Side-chain swaps in a nanobody against UPF0235 protein DRH97_03370

The starting design is a 124-residue nanobody that sits against the end of a helix and the neighboring surface of its target, the UPF0235 protein DRH97_03370 from Chloroflexota. All structures and binding effects here are computed, so read them as predictions rather than measurements.

Target sequence: MRFAWRSRTVRHITTGDIVADEERSRITARIQPNARRSEVMGFTAGVLQVRIAAPPIKGKANDELMRLLSDVLGVSKSNLAIEKGITGRKKTIVITGLGQDRVVTLLKGH

Starting nanobody: EVQVVESGGGLVQPGGSLRLSCAASGFPSGSIILWMAWYRQAPGNQHERVAIIRIDGSIEYRDSVKGRFTISRDNAKNTGYLQMNSLKSEDTAVYYCATVIKDLGGKIRVRRYWGQGTQVTVSS

Folding the sequences together gives this model.
Amino acid sequence: MRFAWRSRTVRHITTGDIVADEERSRITARIQPNARRSEVMGFTAGVLQVRIAAPPIKGKANDELMRLLSDVLGVSKSNLAIEKGITGRKKTIVITGLGQDRVVTLLKGH
Amino acid sequence: EVQVVESGGGLVQPGGSLRLSCAASGFPSGSIILWMAWYRQAPGNQHERVAIIRIDGSIEYRDSVKGRFTISRDNAKNTGYLQMNSLKSEDTAVYYCATVIKDLGGKIRVRRYWGQGTQVTVSS
Repeated sequence: MRFAWRSRTVRHITTGDIVADEERSRITARIQPNARRSEVMGFTAGVLQVRIAAPPIKGKANDELMRLLSDVLGVSKSNLAIEKGITGRKKTIVITGLGQDRVVTLLKGH
Repeated sequence: EVQVVESGGGLVQPGGSLRLSCAASGFPSGSIILWMAWYRQAPGNQHERVAIIRIDGSIEYRDSVKGRFTISRDNAKNTGYLQMNSLKSEDTAVYYCATVIKDLGGKIRVRRYWGQGTQVTVSS
């Protein structure tokens, strides 16, 4: 029995979309809240640097982070989750449905 | 000013074909298109993503259009295309192009741009 690693896998809603587990990617991001604008700054030592135009209270910074990453990656917010660091500035973010190399490419802006 | 303009909509019979174009222009120097996608909205429904093509060439389709629709892009013209074959009445909608662009000049910013939409009507 796989203990405690049961992810928050969101089943697709339509009948035709029930499939095996989708590809997952993980990134570590460092968040600077209270920024003037939300923007991806790039990677430093393998950690994505992100500025967020929202206060770090009541999940507002996390919500804005999910919106920004959804736009950059072209995935729905339901395919994004914070696995670690929900209350911290350093977060592990899981992306479902997009491979690791593609995620890194999109976040660098090629 | 950045502009995104759709074209190619029209009235066709079931089983017919249409090719939509999405022309993007007015970008600051050094801008990069991260992805281009087609969305559609029928009256009374929420809009839905139909297809997306990303900068690395990866493509995704909504299940209901797989095998019938093909998304592509011409990077030299900053233009995306949606070839729609074997059209069905349920494909009737206004189709919108969405483009996300990373501006590399001076300050890096990611912004999404939408066109005004083009009507596709499939009627027997």

Numbering runs sequentially along each chain, without an antibody scheme. The nanobody's W35 in CDR1, R49 in the framework and R54 in CDR2 hydrogen-bond to the target backbone between D71 and G74, and its I52 rests against G74. Binder D56 and S58 engage target R102, while binder I55 meets target H110. From CDR3, R112 forms a salt bridge with target D71, and V110, K102 and R109 lie against target V72, G109 and R37, respectively. Each candidate is made from, and compared with, the best design so far, called the parent.

The first candidate combines R54P and D56E, and it is predicted to bind far more weakly than the parent. Binder R54 hydrogen-bonds to the backbone of target L73 and G74, and binder D56 pairs with target R102. Proline cannot donate those hydrogen bonds, while glutamate keeps the charge but extends its reach. No reliable pose emerges, and either swap could be responsible. Both are dropped.

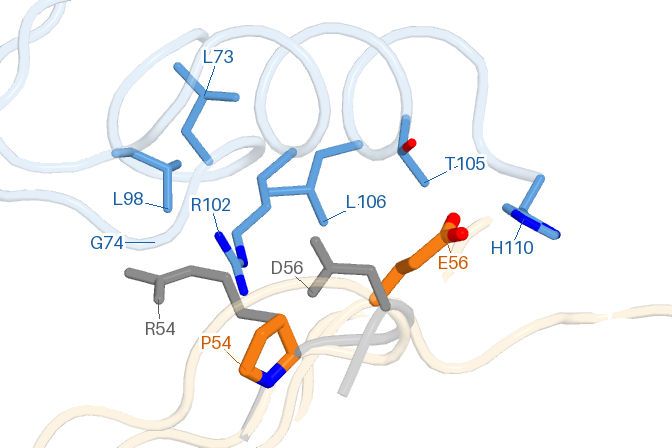
R54P and D56E are laid onto the parent's pose, with old side chains in gray, new ones in orange and target residues, including L73, G74 and R102, in blue. Here and below, any dashes link polar atoms that lie close in one sampled model; the discussion ignores those that don't recur across predictions.

Owing to V100M, the modeled complex weakens. The parent's valine, in CDR3, only grazes target D71, and the methionine candidate cannot be placed with confidence. A longer side chain may not fit here, although so light a contact explains little. Valine stays.

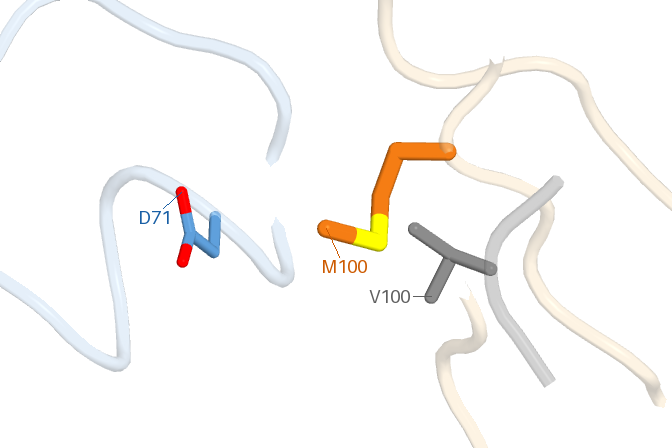
V100M is shown beside target D71.

If E60S is introduced, binding is expected to stay about the same. This CDR2 glutamate brushes target G97 and L98, whereas serine has no lasting contact. The pose shifts, bringing binder L34 against target V72 and costing binder S58 its hydrogen bond to target R102. These changes may offset each other, and the parent is retained.

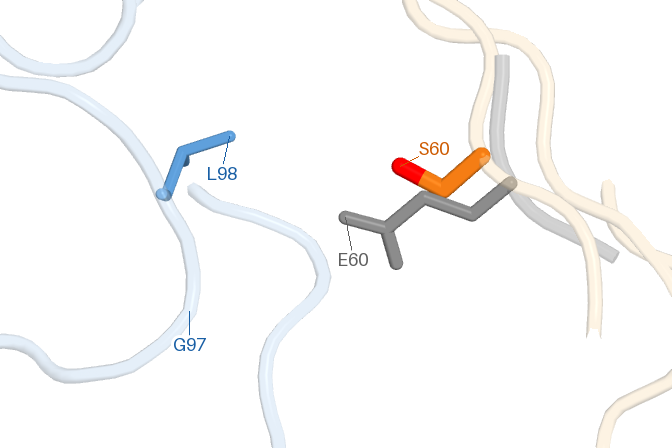
E60S is shown with target G97 and L98.

The next candidate carries W35V and is predicted to bind much more weakly. The binder's tryptophan hydrogen-bonds to the backbone of target D71 and lies against G74. Valine has neither the ring NH nor the broad face that suits an exposed glycine, which may explain why no dependable pose is found. W35 is kept.

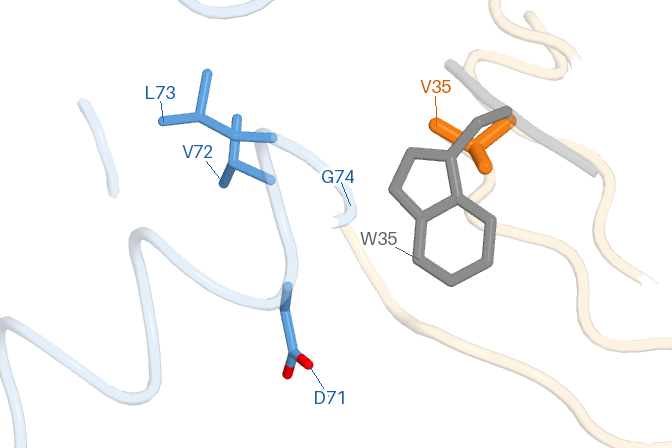
W35V is laid onto the parent's pose near target D71 through G74.

With R109Y, the modeled complex strengthens greatly. The parent's arginine lies against target R37, putting two positive charges close together. Tyrosine keeps the contact without the charge, so relief of an uncompensated repulsion is a plausible reason. The pose also shifts, and binder I108 comes to rest on target V72. This candidate becomes the parent.

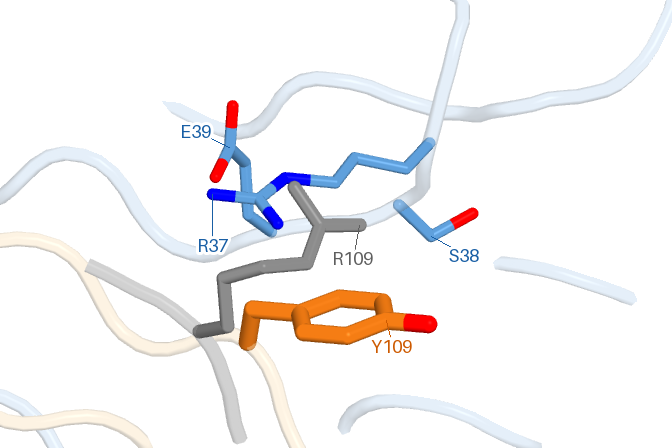
R109Y is shown with target R37, S38 and E39.

If V100M is introduced into this new parent, the prediction is a large impairment. Binder V100 again only skims target D71, and methionine again leaves the pose uncertain. A loss in two backgrounds suggests that the site prefers a compact side chain. The swap is discarded.

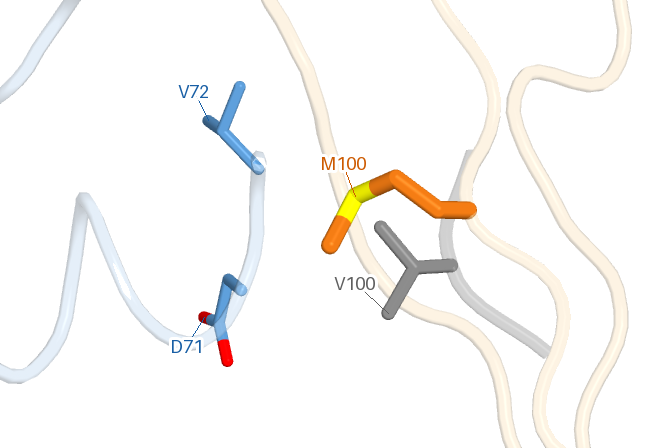
V100M is shown near target D71 and V72.

Evaluated next is K102L, which gives far weaker predicted binding than the parent. The binder's lysine leans on target G109, near the end of the target chain. Leucine is branched and uncharged, and its candidate has no trustworthy pose. That modest original contact does not account for so large a loss. K102 remains.

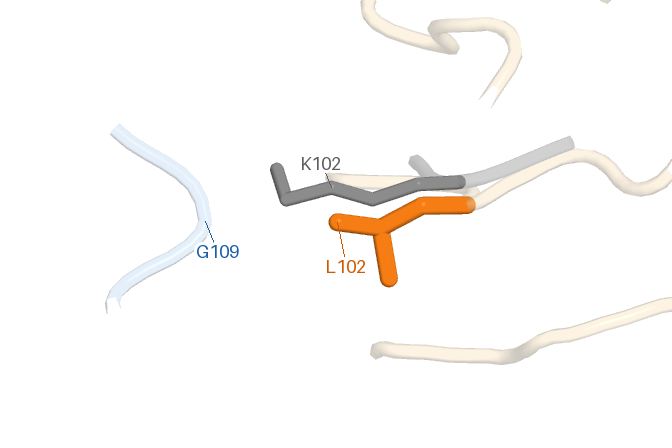
K102L is laid onto the parent's pose beside target G109.

Owing to R54Y, the computed complex weakens sharply. Binder R54 donates hydrogen bonds to the backbone of target L73 and G74, where a helix gives way to a loop. Helix ends of this kind expose carbonyl oxygens that suit a positive, flexible donor. Tyrosine's rigid ring probably cannot reproduce that arrangement, and no convincing pose results. The parent stands.

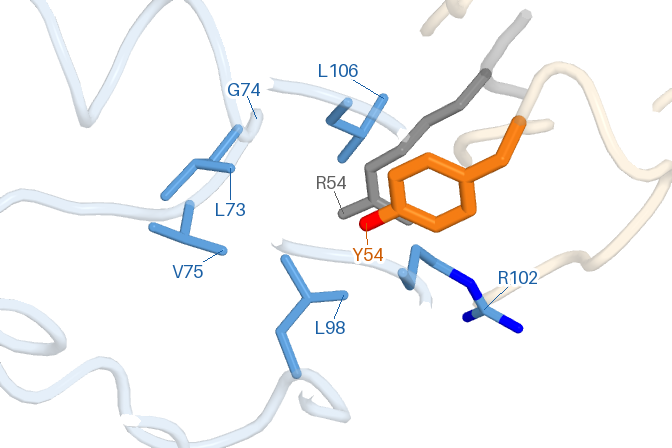
R54Y is shown with target L73, G74, L98 and L106.

If R54N is made instead, the expected result is a severe impairment. Asparagine can donate hydrogen bonds, but it is neutral and much shorter than arginine, so it may fail to reach target L73 and G74. Its pose is unresolved. Polarity alone appears insufficient, and the binder keeps R54.

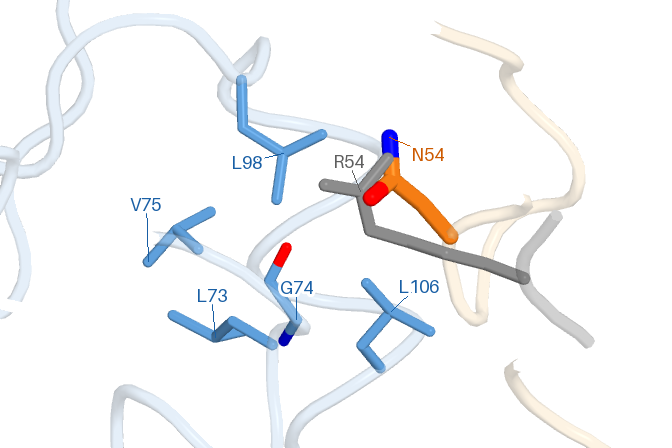
R54N is laid onto the parent's pose near target L73, G74 and V75.

The candidate with L34M is predicted to bind far more weakly. This CDR1 leucine lightly touches target V72, and methionine touches V72 and L106 just as lightly. Binder D56 gains contact with target R102, while binder K102 loses contact with target G109. These small changes do not explain the size of the drop. Leucine is retained.

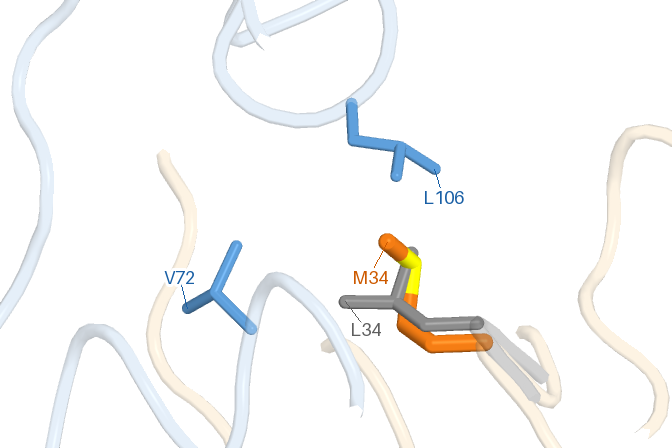
L34M is shown with target V72 and L106.

With K107A and Y109R together, the modeled complex strengthens. Binder K107 rests on target M41, whereas alanine fits against both E39 and M41 in the target strand. The restored R109 is still close to target R37 but now forms a salt bridge with target E39, which may offset the repulsion. Binder D56 also gains contact with target L106.

Both swaps carry forward. Because Y109R undoes the earlier swap, this new parent differs from the starting design only by K107A, which therefore earns the credit for the gain over the start. A smaller, neutral residue probably lets CDR3 settle against the strand. Whether arginine or tyrosine is better alongside A107 is not established.

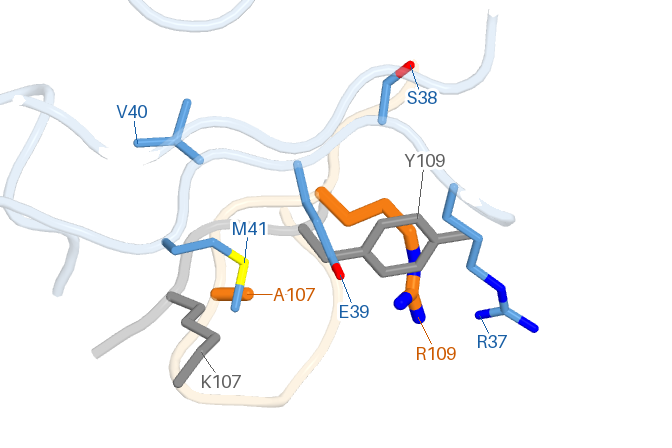
K107A and Y109R are shown with target R37 through M41.

If L104P is introduced, the prediction is an improvement in binding. Neither leucine nor proline holds a steady contact with the target, so the contacts offer no explanation. Proline restricts backbone rotation and may help hold CDR3 in a shape suited to binding. The candidate becomes the parent.

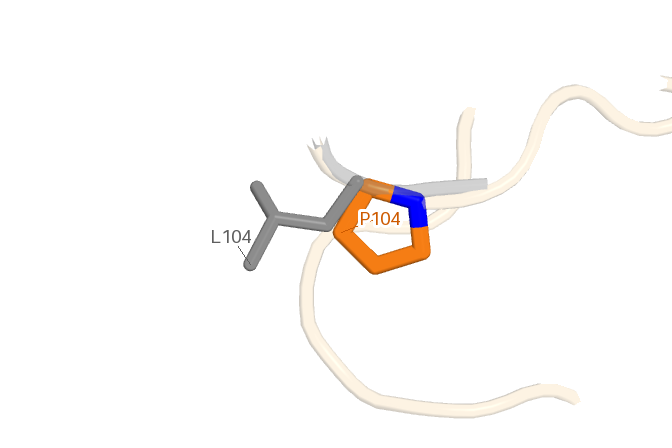
L104P is shown with no target residue close enough to draw.

The R109S candidate is predicted to bind about as strongly as the parent. Serine only brushes target R37, S38 and E39, giving up both the salt bridge to E39 and the like-charge approach to R37. Meanwhile, binder D103 gains a salt bridge with target R37. The electrostatic gains and losses seem to balance, and the parent is unchanged.

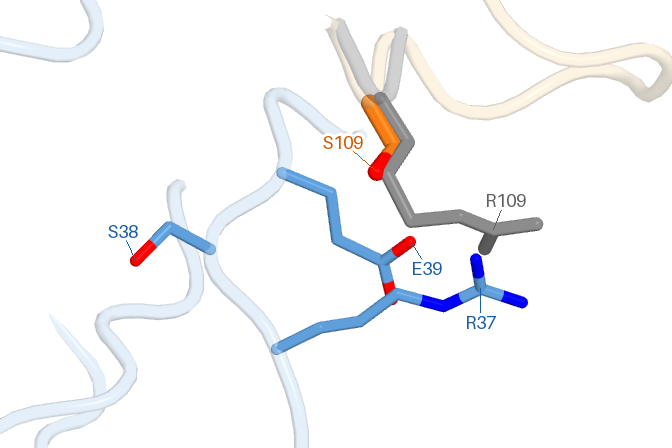
R109S is shown beside target R37, S38 and E39.

Owing to the pair R54L and R112Y, the computed complex weakens greatly. Leucine cannot make binder R54's hydrogen bonds to target L73 and G74, and tyrosine cannot replace binder R112's salt bridge with target D71. The candidate has no reliable placement. Earlier swaps suggest that losing R54 could be enough, so the cost of R112Y remains unknown. Neither is kept.

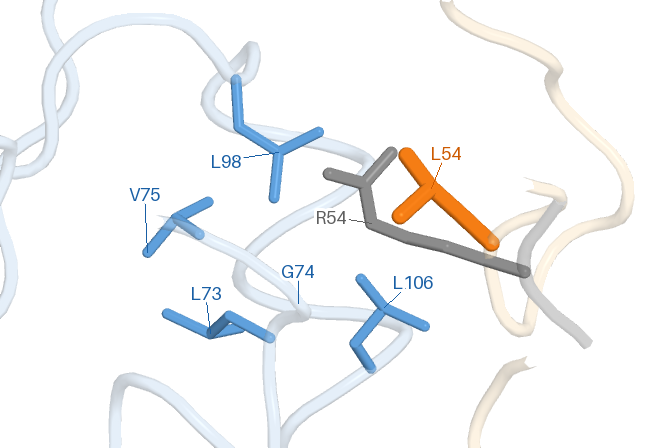
R54L is laid onto the parent's pose near target L73, G74 and L98.

If I108R is introduced, binding is expected to suffer badly. The parent's I108 makes a backbone-to-backbone hydrogen bond with target V40 and nestles among target V40, V72, L107 and G109. Arginine lies against target E39 instead, probably because its charge is ill suited to that largely nonpolar patch. The pose shifts, and binder A107 and D56 lose their contacts with the target strand and L106, respectively. New contacts, from binder L34 to target V72 and from binder Y39 and H47 to target W5, evidently do not compensate. Isoleucine stays.

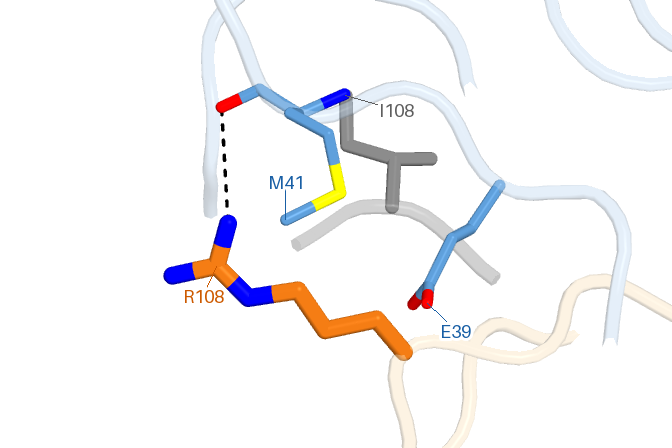
I108R is shown near target E39 and M41, with the parent laid onto the new pose.

Evaluated next is D103W, which leaves predicted binding about level with the parent. Neither side chain has a persistent target contact. Elsewhere, binder Y96 meets target F3 and binder W114 meets target F3 and W5, while binder R109 loses its salt bridge with target E39. Added contacts need not add up to a better design, and the swap is not carried forward.

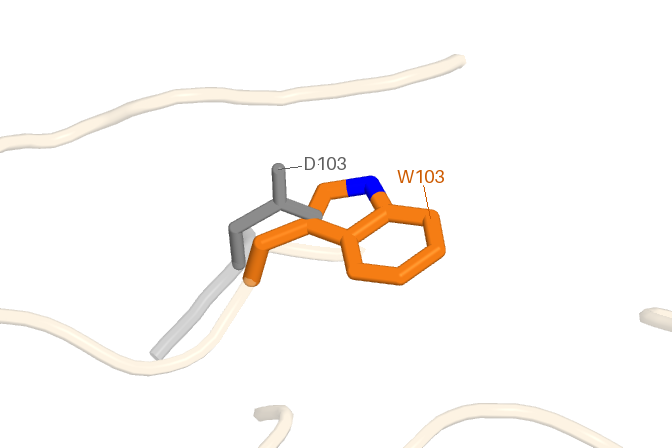
D103W is shown with the parent laid onto the new pose and no target residue near enough to draw.

With K102H and V110R, the modeled complex becomes far weaker. In the parent, K102 grazes target G109 and V110 sits against target V72. Arginine brings bulk and charge to a nonpolar contact, while histidine shortens and largely neutralizes the lysine position. Either could contribute, and the pose is too uncertain to say more. Both swaps are dropped.

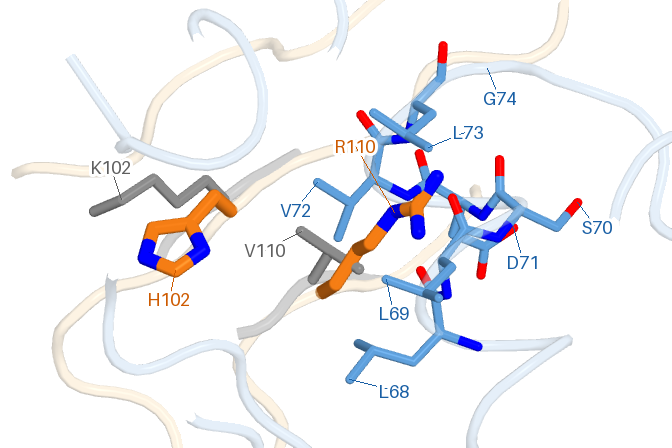
K102H and V110R are laid onto the parent's pose beside target L68 through G74.

If S58E and V100K are introduced together, the prediction is a large impairment. Binder S58 lies against target R102, and binder V100 now rests on target D71. Each swap offers an opposite charge to its target neighbor, yet no credible pose forms. Lysine may be too long for the site, as methionine seems to be, but the two swaps cannot be separated here. The parent is retained.

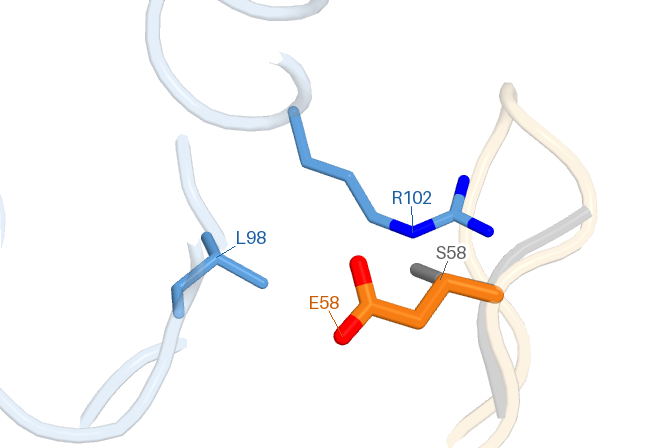
S58E is laid onto the parent's pose near target L98 and R102.

The best design overall is the starting nanobody with K107A and L104P. It is predicted to bind far more strongly than the start, and its interface is modeled with confidence.

Final nanobody: EVQVVESGGGLVQPGGSLRLSCAASGFPSGSIILWMAWYRQAPGNQHERVAIIRIDGSIEYRDSVKGRFTISRDNAKNTGYLQMNSLKSEDTAVYYCATVIKDPGGAIRVRRYWGQGTQVTVSS

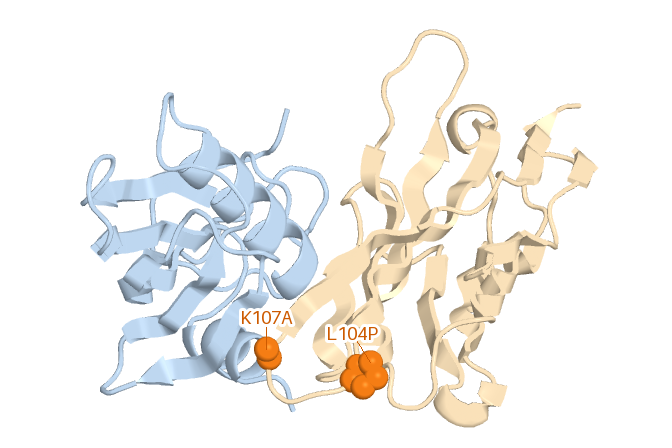
The whole final complex shows the target in pale blue and the binder in pale orange, with the K107A and L104P side chains as orange spheres.

Against this target, the predictions favor a binder that offers hydrogen bonds to the backbone from D71 to G74. On the binder, that means a broad aromatic donor at W35 and a long, positive donor at R54, supported by R49 and I52. Salt bridges from binder D56 to target R102 and from binder R112 to target D71 flank this core, although neither residue is tested alone.

In CDR3, the predictions favor a small residue at 107 against target E39 and M41, a hydrophobic I108 reaching target V40, V72 and L107, and proline at 104. Compact valines at binder positions 100 and 110 sit against the target helix. Binder positions 60, 103 and 109 tolerate the alternatives tried, though a positive charge near target R37 appears to need a compensating partner such as target E39. The modeled results argue against replacing the binder's W35 or R54, lengthening its V100 or putting a charge at I108. They also advise caution at binder L34 and K102, where swaps cost far more than the light contacts would suggest.